Engineer: How can a small helical binder grip a patch made mostly of loops, where aromatic rings sit among amides and charges? The target is C3 and PZP-like alpha-2-macroglobulin domain-containing protein 8 from Holothuria leucospilota, possibly just one domain of it.

The target sequence is: MECDTDTSYYYRYLKHPVGVSHIEFEVKANNDVHIALSPSENSSDLYEIVIGGWKNTKSFIRRCQQCTNLATLATHLYLSANAFRWFWINFDSNGTIAVGRNNESTAFMNWTDPDPLEVQYLGYSTGFGSIGKFRFFGLGKQSRYLPPITCRDRIFEAA

Our 63-residue starting binder is: KKISPKKLKKMLEEAVKNGADEEDLRKIFRSEAKKAKSPEEYYILLKAFMKFMEKVYEELEKQ

Computed backbone of the complex, before any changes:
């Protein structure tokens, strides 16, 4: 699924099956790739995962949009405006969020929520003037072994 | 009682003058965001906050 962002700060949401456990995606962006794992399209409680914040130098996990950083890691040049970079996100039954890169089985960033949310939606956005092109794999009922579907076919799903 | 993006901007500007860090600015935003009574009001405040933070990032980049 290929999805574009503009310079707006709003999350665009995709419906997930109950219990988001594994997300794989590619993204092409200068900085500030923002992913939300949320129980609804309007929840004040959500997991915000920032890859390439602070001009593509740091990454974060937060427990609501633009809240306190609960995990922080130096991630110099993890994003590129000129090439797709591949990431995965796991959210396990213990409430642990783990974020990793292509071909790395060990997460570069993780955090465990002692009070886990029931995640039903995937949100995506870019911040701070960045525009991103995203390719989500395995969303809906398709696995990553199928061709990515474009987000454009999903723009009316949240209405 | 009404949300005000201009009030938020002034609060953030004063905080920066008083040495606020990124976390202090987020706390100010979250406190004001709690006053929003609808998603539309929330996004008005979010937009103001994110635009302010863009300027903060730009100023740090010049240093």
């Amino acid at each position: 699924m290929e999805c574009d962002t503009d310079t707006s700060y709003y999350y665009r949401y995709l419906k997930h099956p109950v219990g988001v456990s594994h997300i794989e995606f590619e993204v092409k962006a200068n900085n500030d790739v923002h992913i939300a794992l949320s129980p609804s399209e309007n929840s004040s409680d959500l997991y915000e995962i920032v890859i390439g914040g602070w001009k593509n130098t740091k990454s974060f996990i937060r427990r609501c949009q633009q809240c306190t950083n609960l995990a922080t890691l130096a991630t110099h040049l993890y994003l590129s405006a000129n090439a797709f970079r591949w990431f995965w996100i796991n959210f396990d039954s213990n409430g642990t969020i783990a974020v990793g890169r292509n071909n790395e089985s060990t997460a570069f960033m993780n955090w465990t929520d002692p009070d886990p949310l029931e995640v039903q939606y995937l949100g995506y956005s870019t911040g701070f003037g960045s525009i991103g092109k995203f390719r989500f794999f395995g969303l809906g009922k398709q696995s990553r072994y199928l061709p990515p579907i474009t987000c454009r076919d999903r723009i009316f799903e949240a209405a | 009682k009404k949300i005000s993006p201009k009030k938020l901007k002034k609060m953030l500007e004063e905080a920066v003058k008083n040495g606020a860090d990124e976390e202090d600015l987020r706390k100010i935003f979250r406190s004001e965001a709690k006053k929003a009574k609808s998603p539309e009001e929330y996004y008005i405040l979010l937009k103001a906050f994110m635009k302010f933070m863009e300027k903060v990032y730009e100023e740090l980049e010049k240093q």

Analyst: It has to cover the rings without leaving buried polar groups unpartnered. At the start, binder helix 2 meets target W54, R62 and Q66 to T68, while helix 3 meets Y9, Y10, W54, K55, Q65, Q66 and F128. All structures and binding effects here come from computation, not laboratory measurement.

Engineer: Each variant is compared with the running best, initially the starting design. How would you classify R to L at position 26?

Analyst: As affinity-reducing, in the prediction. Binder R26, on helix 2, sits near the like charge of target R62, but also packs and hydrogen-bonds with Q66. Leucine removes the repulsion and the bonding group together. The variant has no reliable pose, so the balance between these effects is unclear.

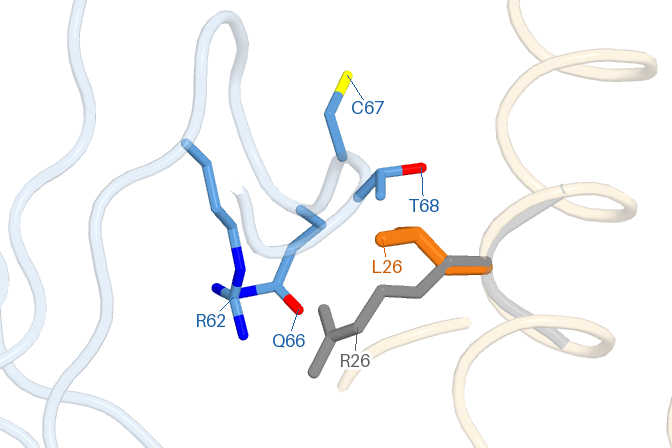
R to L at position 26, overlaid on the earlier pose near target R62, Q66, C67 and T68, with the old side chain gray, the new one orange and target residues blue. In every panel, a dashed line is a polar contact in that particular model; some don't hold up in repeat predictions, and the text doesn't count them.

Engineer: Does R to L at position 26 together with F to Y at position 49 raise binding?

Analyst: No, it is predicted to lower it. Binder F49, on helix 3, rests against target Q66, and tyrosine adds a hydroxyl to that ring. Again the placement is uncertain, so the starting design stays.

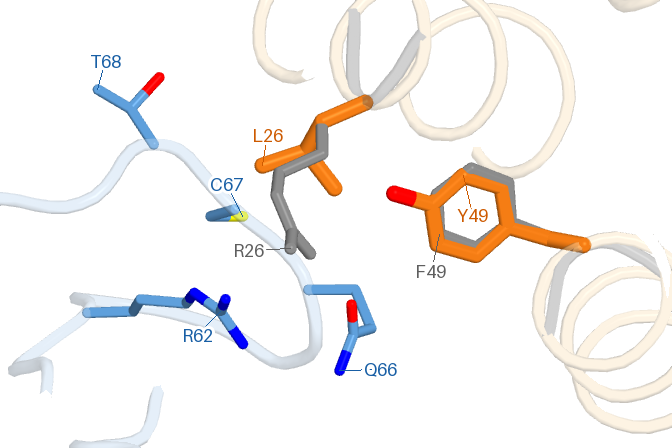
R to L at position 26 and F to Y at position 49, overlaid on the earlier pose near target R62, Q66, C67 and T68.

Engineer: What would you anticipate from R to L at position 26 with M to E at position 50?

Analyst: A predicted improvement, and both substitutions carry forward. Binder M50, on helix 3, touches target Y9, Q66 and F128. Glutamate keeps both aromatic contacts and adds a hydrogen bond to the F128 backbone, while L26 packs against Q66. Since L26 alone fares worse, E50 makes the difference in this pairing, probably by anchoring the helix to that loop.

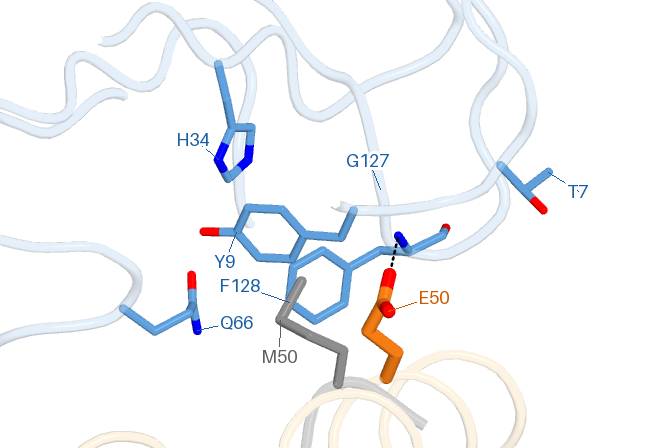
M to E at position 50, with target residues including Y9, Q66 and F128.

Engineer: Classify R to Q at position 30 combined with Y to W at position 42.

Analyst: Affinity-enhancing, as modelled, so this becomes the running best. On helix 2, binder Q30 keeps arginine's contact with target C67 and adds a hydrogen bond to T68. On helix 3, W42 gives up tyrosine's hydrogen bonds to target Q65, but its broader ring lies against both Q65 and Q66. Either substitution could be responsible.

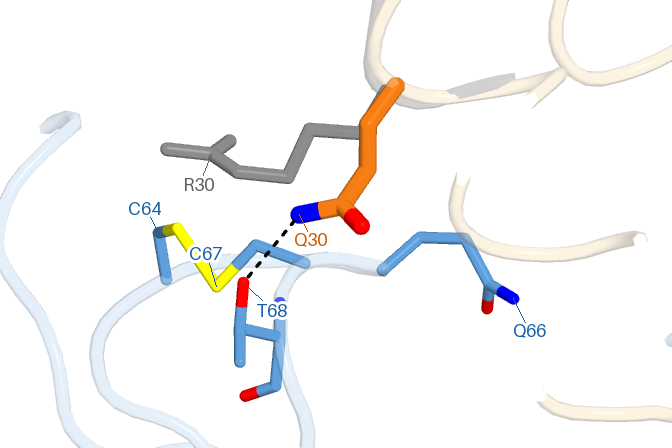
R to Q at position 30, with target C64, Q66, C67 and T68.

Engineer: Say whether M to W at position 53 raises binding.

Analyst: It doesn't; predicted binding falls. Both side chains pack against target W54 and F128 from helix 3, and binder Y57 even gains a hydrogen bond to the W54 backbone. The contacts don't explain the decline, though flexible methionine may fit these rings better than rigid tryptophan.

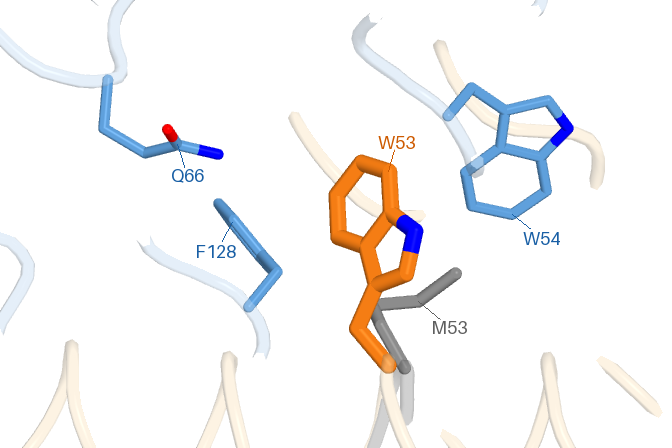
M to W at position 53, with target W54, Q66 and F128.

Engineer: If you tried L to G at position 12, what would you expect?

Analyst: A computed improvement, and it is kept. Neither residue at this helix 1 position makes lasting contact with the target. Elsewhere, binder E22 trades a salt bridge with target K58 for one with R62, packs against F60 and hydrogen-bonds to N69, while binder Q30 loses its bond to T68. Removing the leucine may let helix 2 settle differently, but glycine usually destabilizes helices, so this is no general recipe.

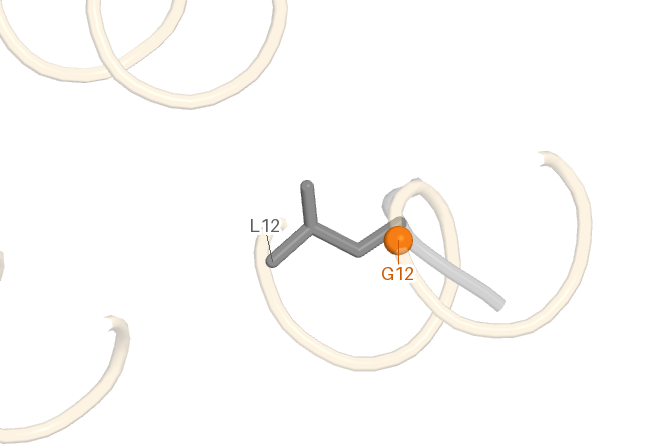
L to G at position 12, with no target residue close enough to be drawn.

Engineer: How do you classify L to Y at position 26 plus M to I at position 53?

Analyst: Strongly affinity-reducing, by prediction. Binder L26 lies against target Q66 and C67, whereas tyrosine meets W54 and F60 instead. Binder E22 loses R62 and N69 and returns to K58, while I53 keeps methionine's partners, W54 and F128. The larger ring may displace E22, but isoleucine could share the blame.

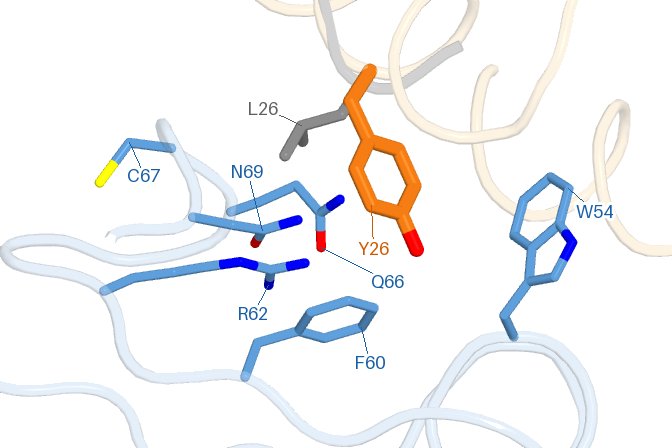
L to Y at position 26, with target W54, F60, R62, Q66, C67 and N69.

Engineer: Is binding raised by Q to M at position 30 with Y to R at position 57?

Analyst: No, it is predicted to drop sharply. Binder Q30 touches target C67. Binder Y57, on helix 3, packs against target N31, W54, K55 and F128, and hydrogen-bonds to D32 and the backbone of W54 and K55. Arginine would remove that ring and put positive charge near K55. With two substitutions and no dependable pose, the cause stays open.

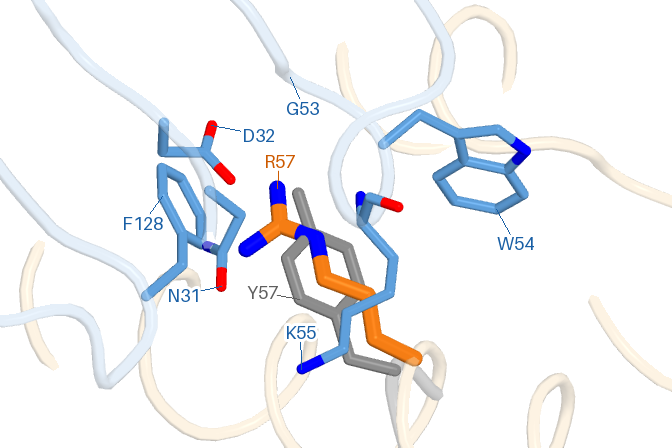
Y to R at position 57, overlaid on the earlier pose near target N31, D32, W54, K55 and F128.

Engineer: What outcome would you anticipate for L to I at position 26 with E to M at position 61?

Analyst: A large predicted decline. Binder I26 keeps target C67 but loses Q66. On helix 3, M61 still touches target K55 but cannot form glutamate's salt bridge. Binder E22, W42 and V56 also lose contacts. Both the altered branching and the missing charge may contribute.

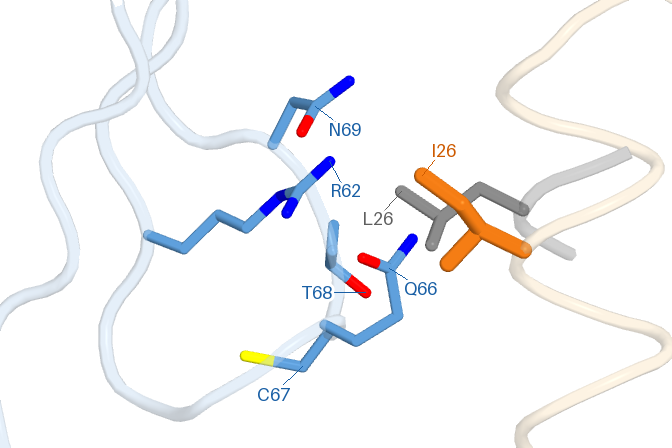
L to I at position 26, with target R62, Q66, C67, T68 and N69.

Engineer: Classify F to Y at position 49 as a single substitution.

Analyst: It is predicted to be affinity-enhancing, and joins the running best. Binder F49 now rests against target F128, and tyrosine does the same with no new hydrogen bond, so the contacts don't explain the gain. Its earlier appearance is in a variant lacking E50, Q30, W42 and G12, which suggests that context matters.

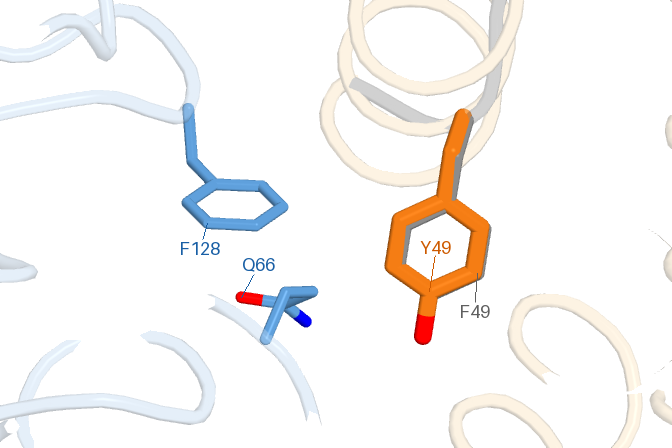
F to Y at position 49, with target Q66 and F128.

Engineer: Does L to M at position 46 with V to P at position 56 raise binding?

Analyst: No, modelled binding falls steeply, and the pose becomes uncertain. On helix 3, binder L46 packs against target Y9 and Q66, and V56 against W54. Proline lacks the backbone NH that a helix needs, making it the likelier culprit, although methionine is not tested separately.

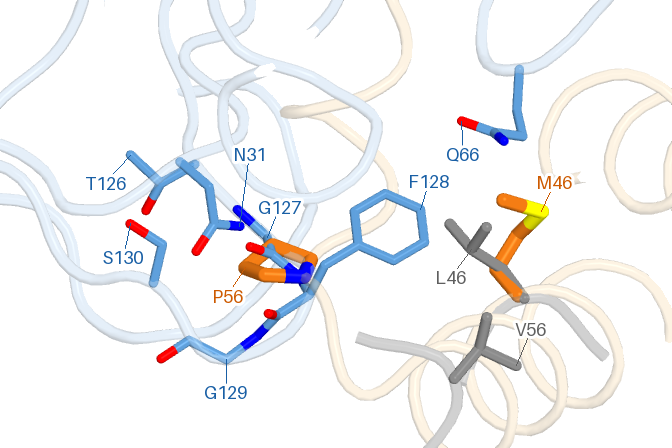
L to M at position 46 and V to P at position 56, overlaid on the earlier pose near target residues including N31, Q66 and F128.

Engineer: What would you expect from Y to W at position 57?

Analyst: A decline in predicted binding. Tryptophan still touches target W54 and K55, but loses tyrosine's hydrogen bonds and its packing with N31, D32 and F128. Binder V56 and L60 also come away from W54. Aromatic character alone seems insufficient here, with tyrosine's shape and hydroxyl probably both counting.

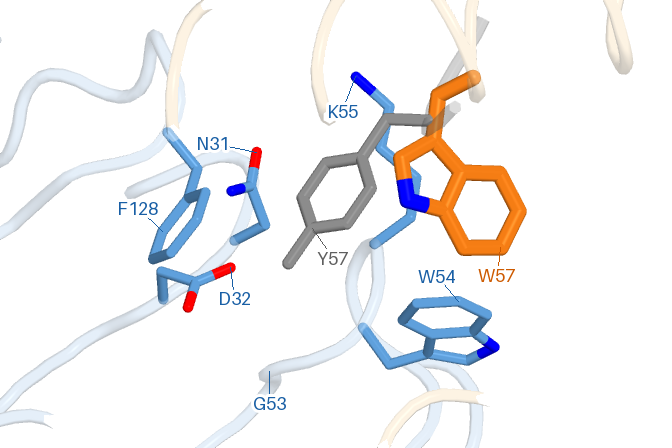
Y to W at position 57, with target N31, D32, W54, K55 and F128.

Engineer: How would you classify Q to Y at position 30?

Analyst: As strongly affinity-reducing in the model. In the running best, binder Q30 packs against target C67 and hydrogen-bonds to the Q66 backbone. Tyrosine retains only the packing. A flexible amide can probably reach that backbone where a stiff ring cannot.

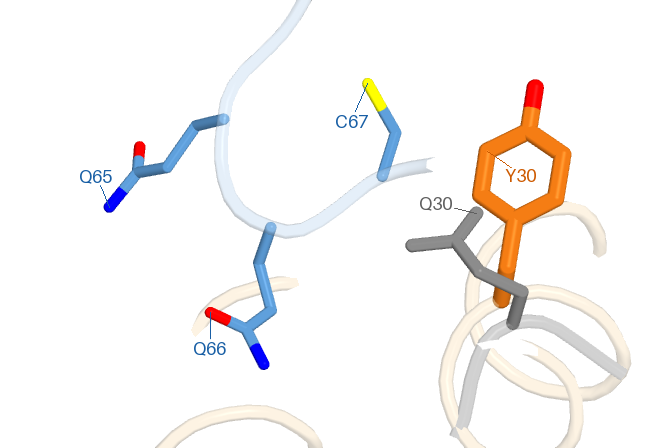
Q to Y at position 30, with target Q65, Q66 and C67.

Engineer: Say whether L to N at position 60 raises binding.

Analyst: It doesn't; the prediction is much weaker binding. Binder L60, near the end of helix 3, covers target W54, while the shorter, polar asparagine holds no contact. Binder Y57 also loses its packing with N31 and D32, suggesting that leucine helps seat this end of the helix.

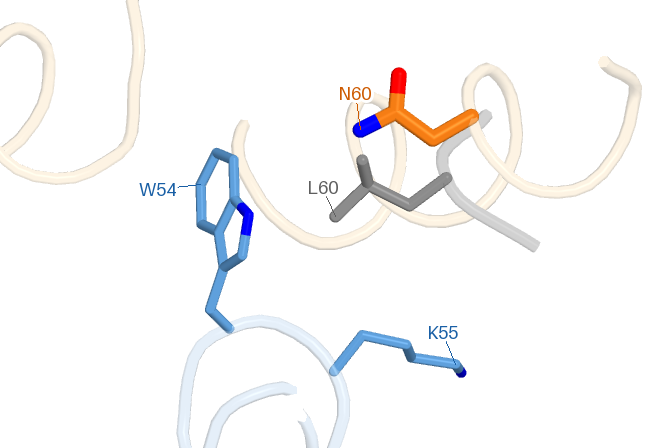
L to N at position 60, with target W54 and K55.

Engineer: And if you tried L to F at position 60?

Analyst: A predicted decline, though smaller than with asparagine. Phenylalanine keeps target W54 and reaches K55, but binder Y57 stops packing against D32. Hydrophobic cover seems useful here, while extra bulk may disturb the neighbouring tyrosine.

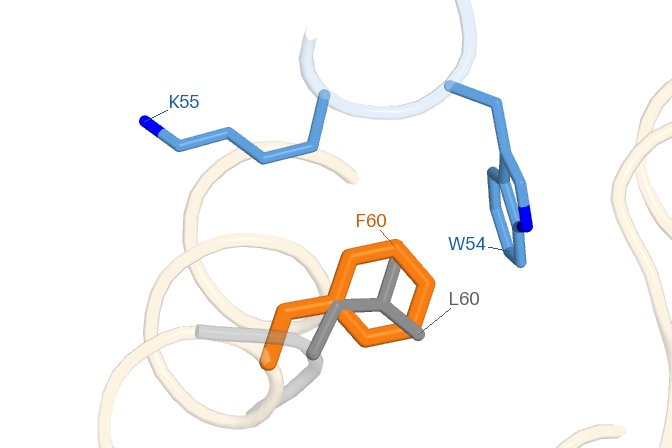
L to F at position 60, with target W54 and K55.

Engineer: Classify Y to D at position 57.

Analyst: Strongly affinity-reducing, as computed, with no trustworthy pose. Aspartate is too short to replace the ring's packing against target W54 and F128, and would bring negative charge toward D32, tyrosine's hydrogen-bond partner. Both are plausible costs.

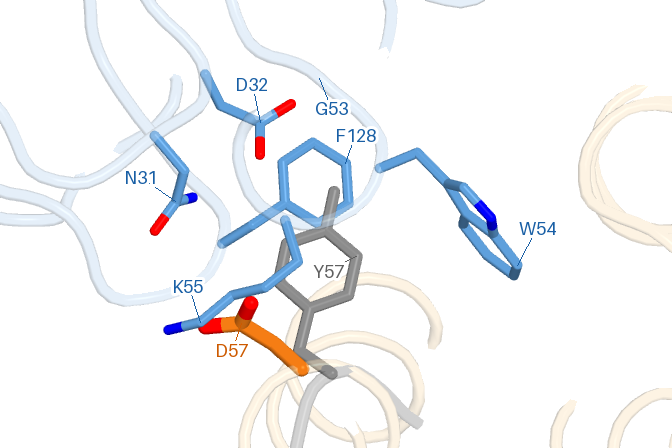
Y to D at position 57, overlaid on the earlier pose near target N31, D32, W54, K55 and F128.

Engineer: Which design is best overall?

Analyst: The variant carrying G12, L26, Q30, W42, Y49 and E50. It is predicted to bind far better than the start, with a confidently modelled interface.

Its sequence is: KKISPKKLKKMGEEAVKNGADEEDLLKIFQSEAKKAKSPEEWYILLKAYEKFMEKVYEELEKQ

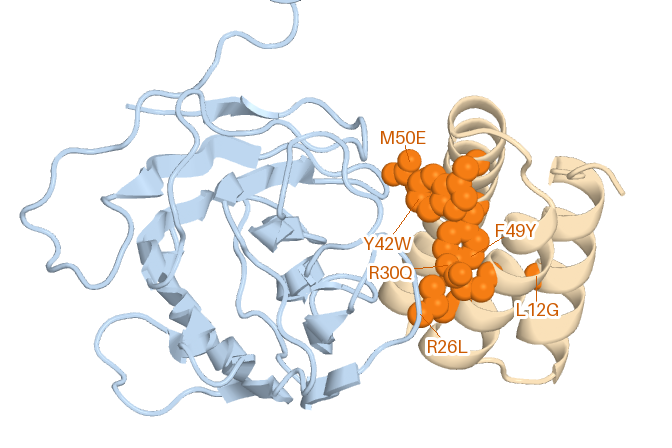
The whole final complex, with the target pale blue, the binder pale orange and side chains that differ from the start as orange spheres.

Engineer: So what does this target want from a binder?

Analyst: The predictions favor nonpolar cover for its exposed rings, bordered by well-placed polar groups. On binder helix 3, that means tyrosine at 57 for packing and hydrogen bonding around target D32, W54 and K55, flexible methionine at 53 against W54 and F128, and leucine at 60 on W54. Glutamate at 50 bonds to the F128 backbone, with tyrosine at 49 alongside. Binder W42, L46, V56 and E61 complete that face, although none is tested alone.

On helix 2, the favored arrangement has glutamate at 22 pairing with target R62, glutamine at 30 bonding to the Q66 backbone, and leucine at 26 against Q66, provided E50 accompanies it. Glycine at 12 appears to help indirectly.

The predictions argue against extra bulk at 53 or 60, asparagine at 60, tyrosine at 30 and replacing Y57. Paired substitutions also cast doubt on tyrosine or isoleucine at 26, losing the charge at 61, and proline within helix 3.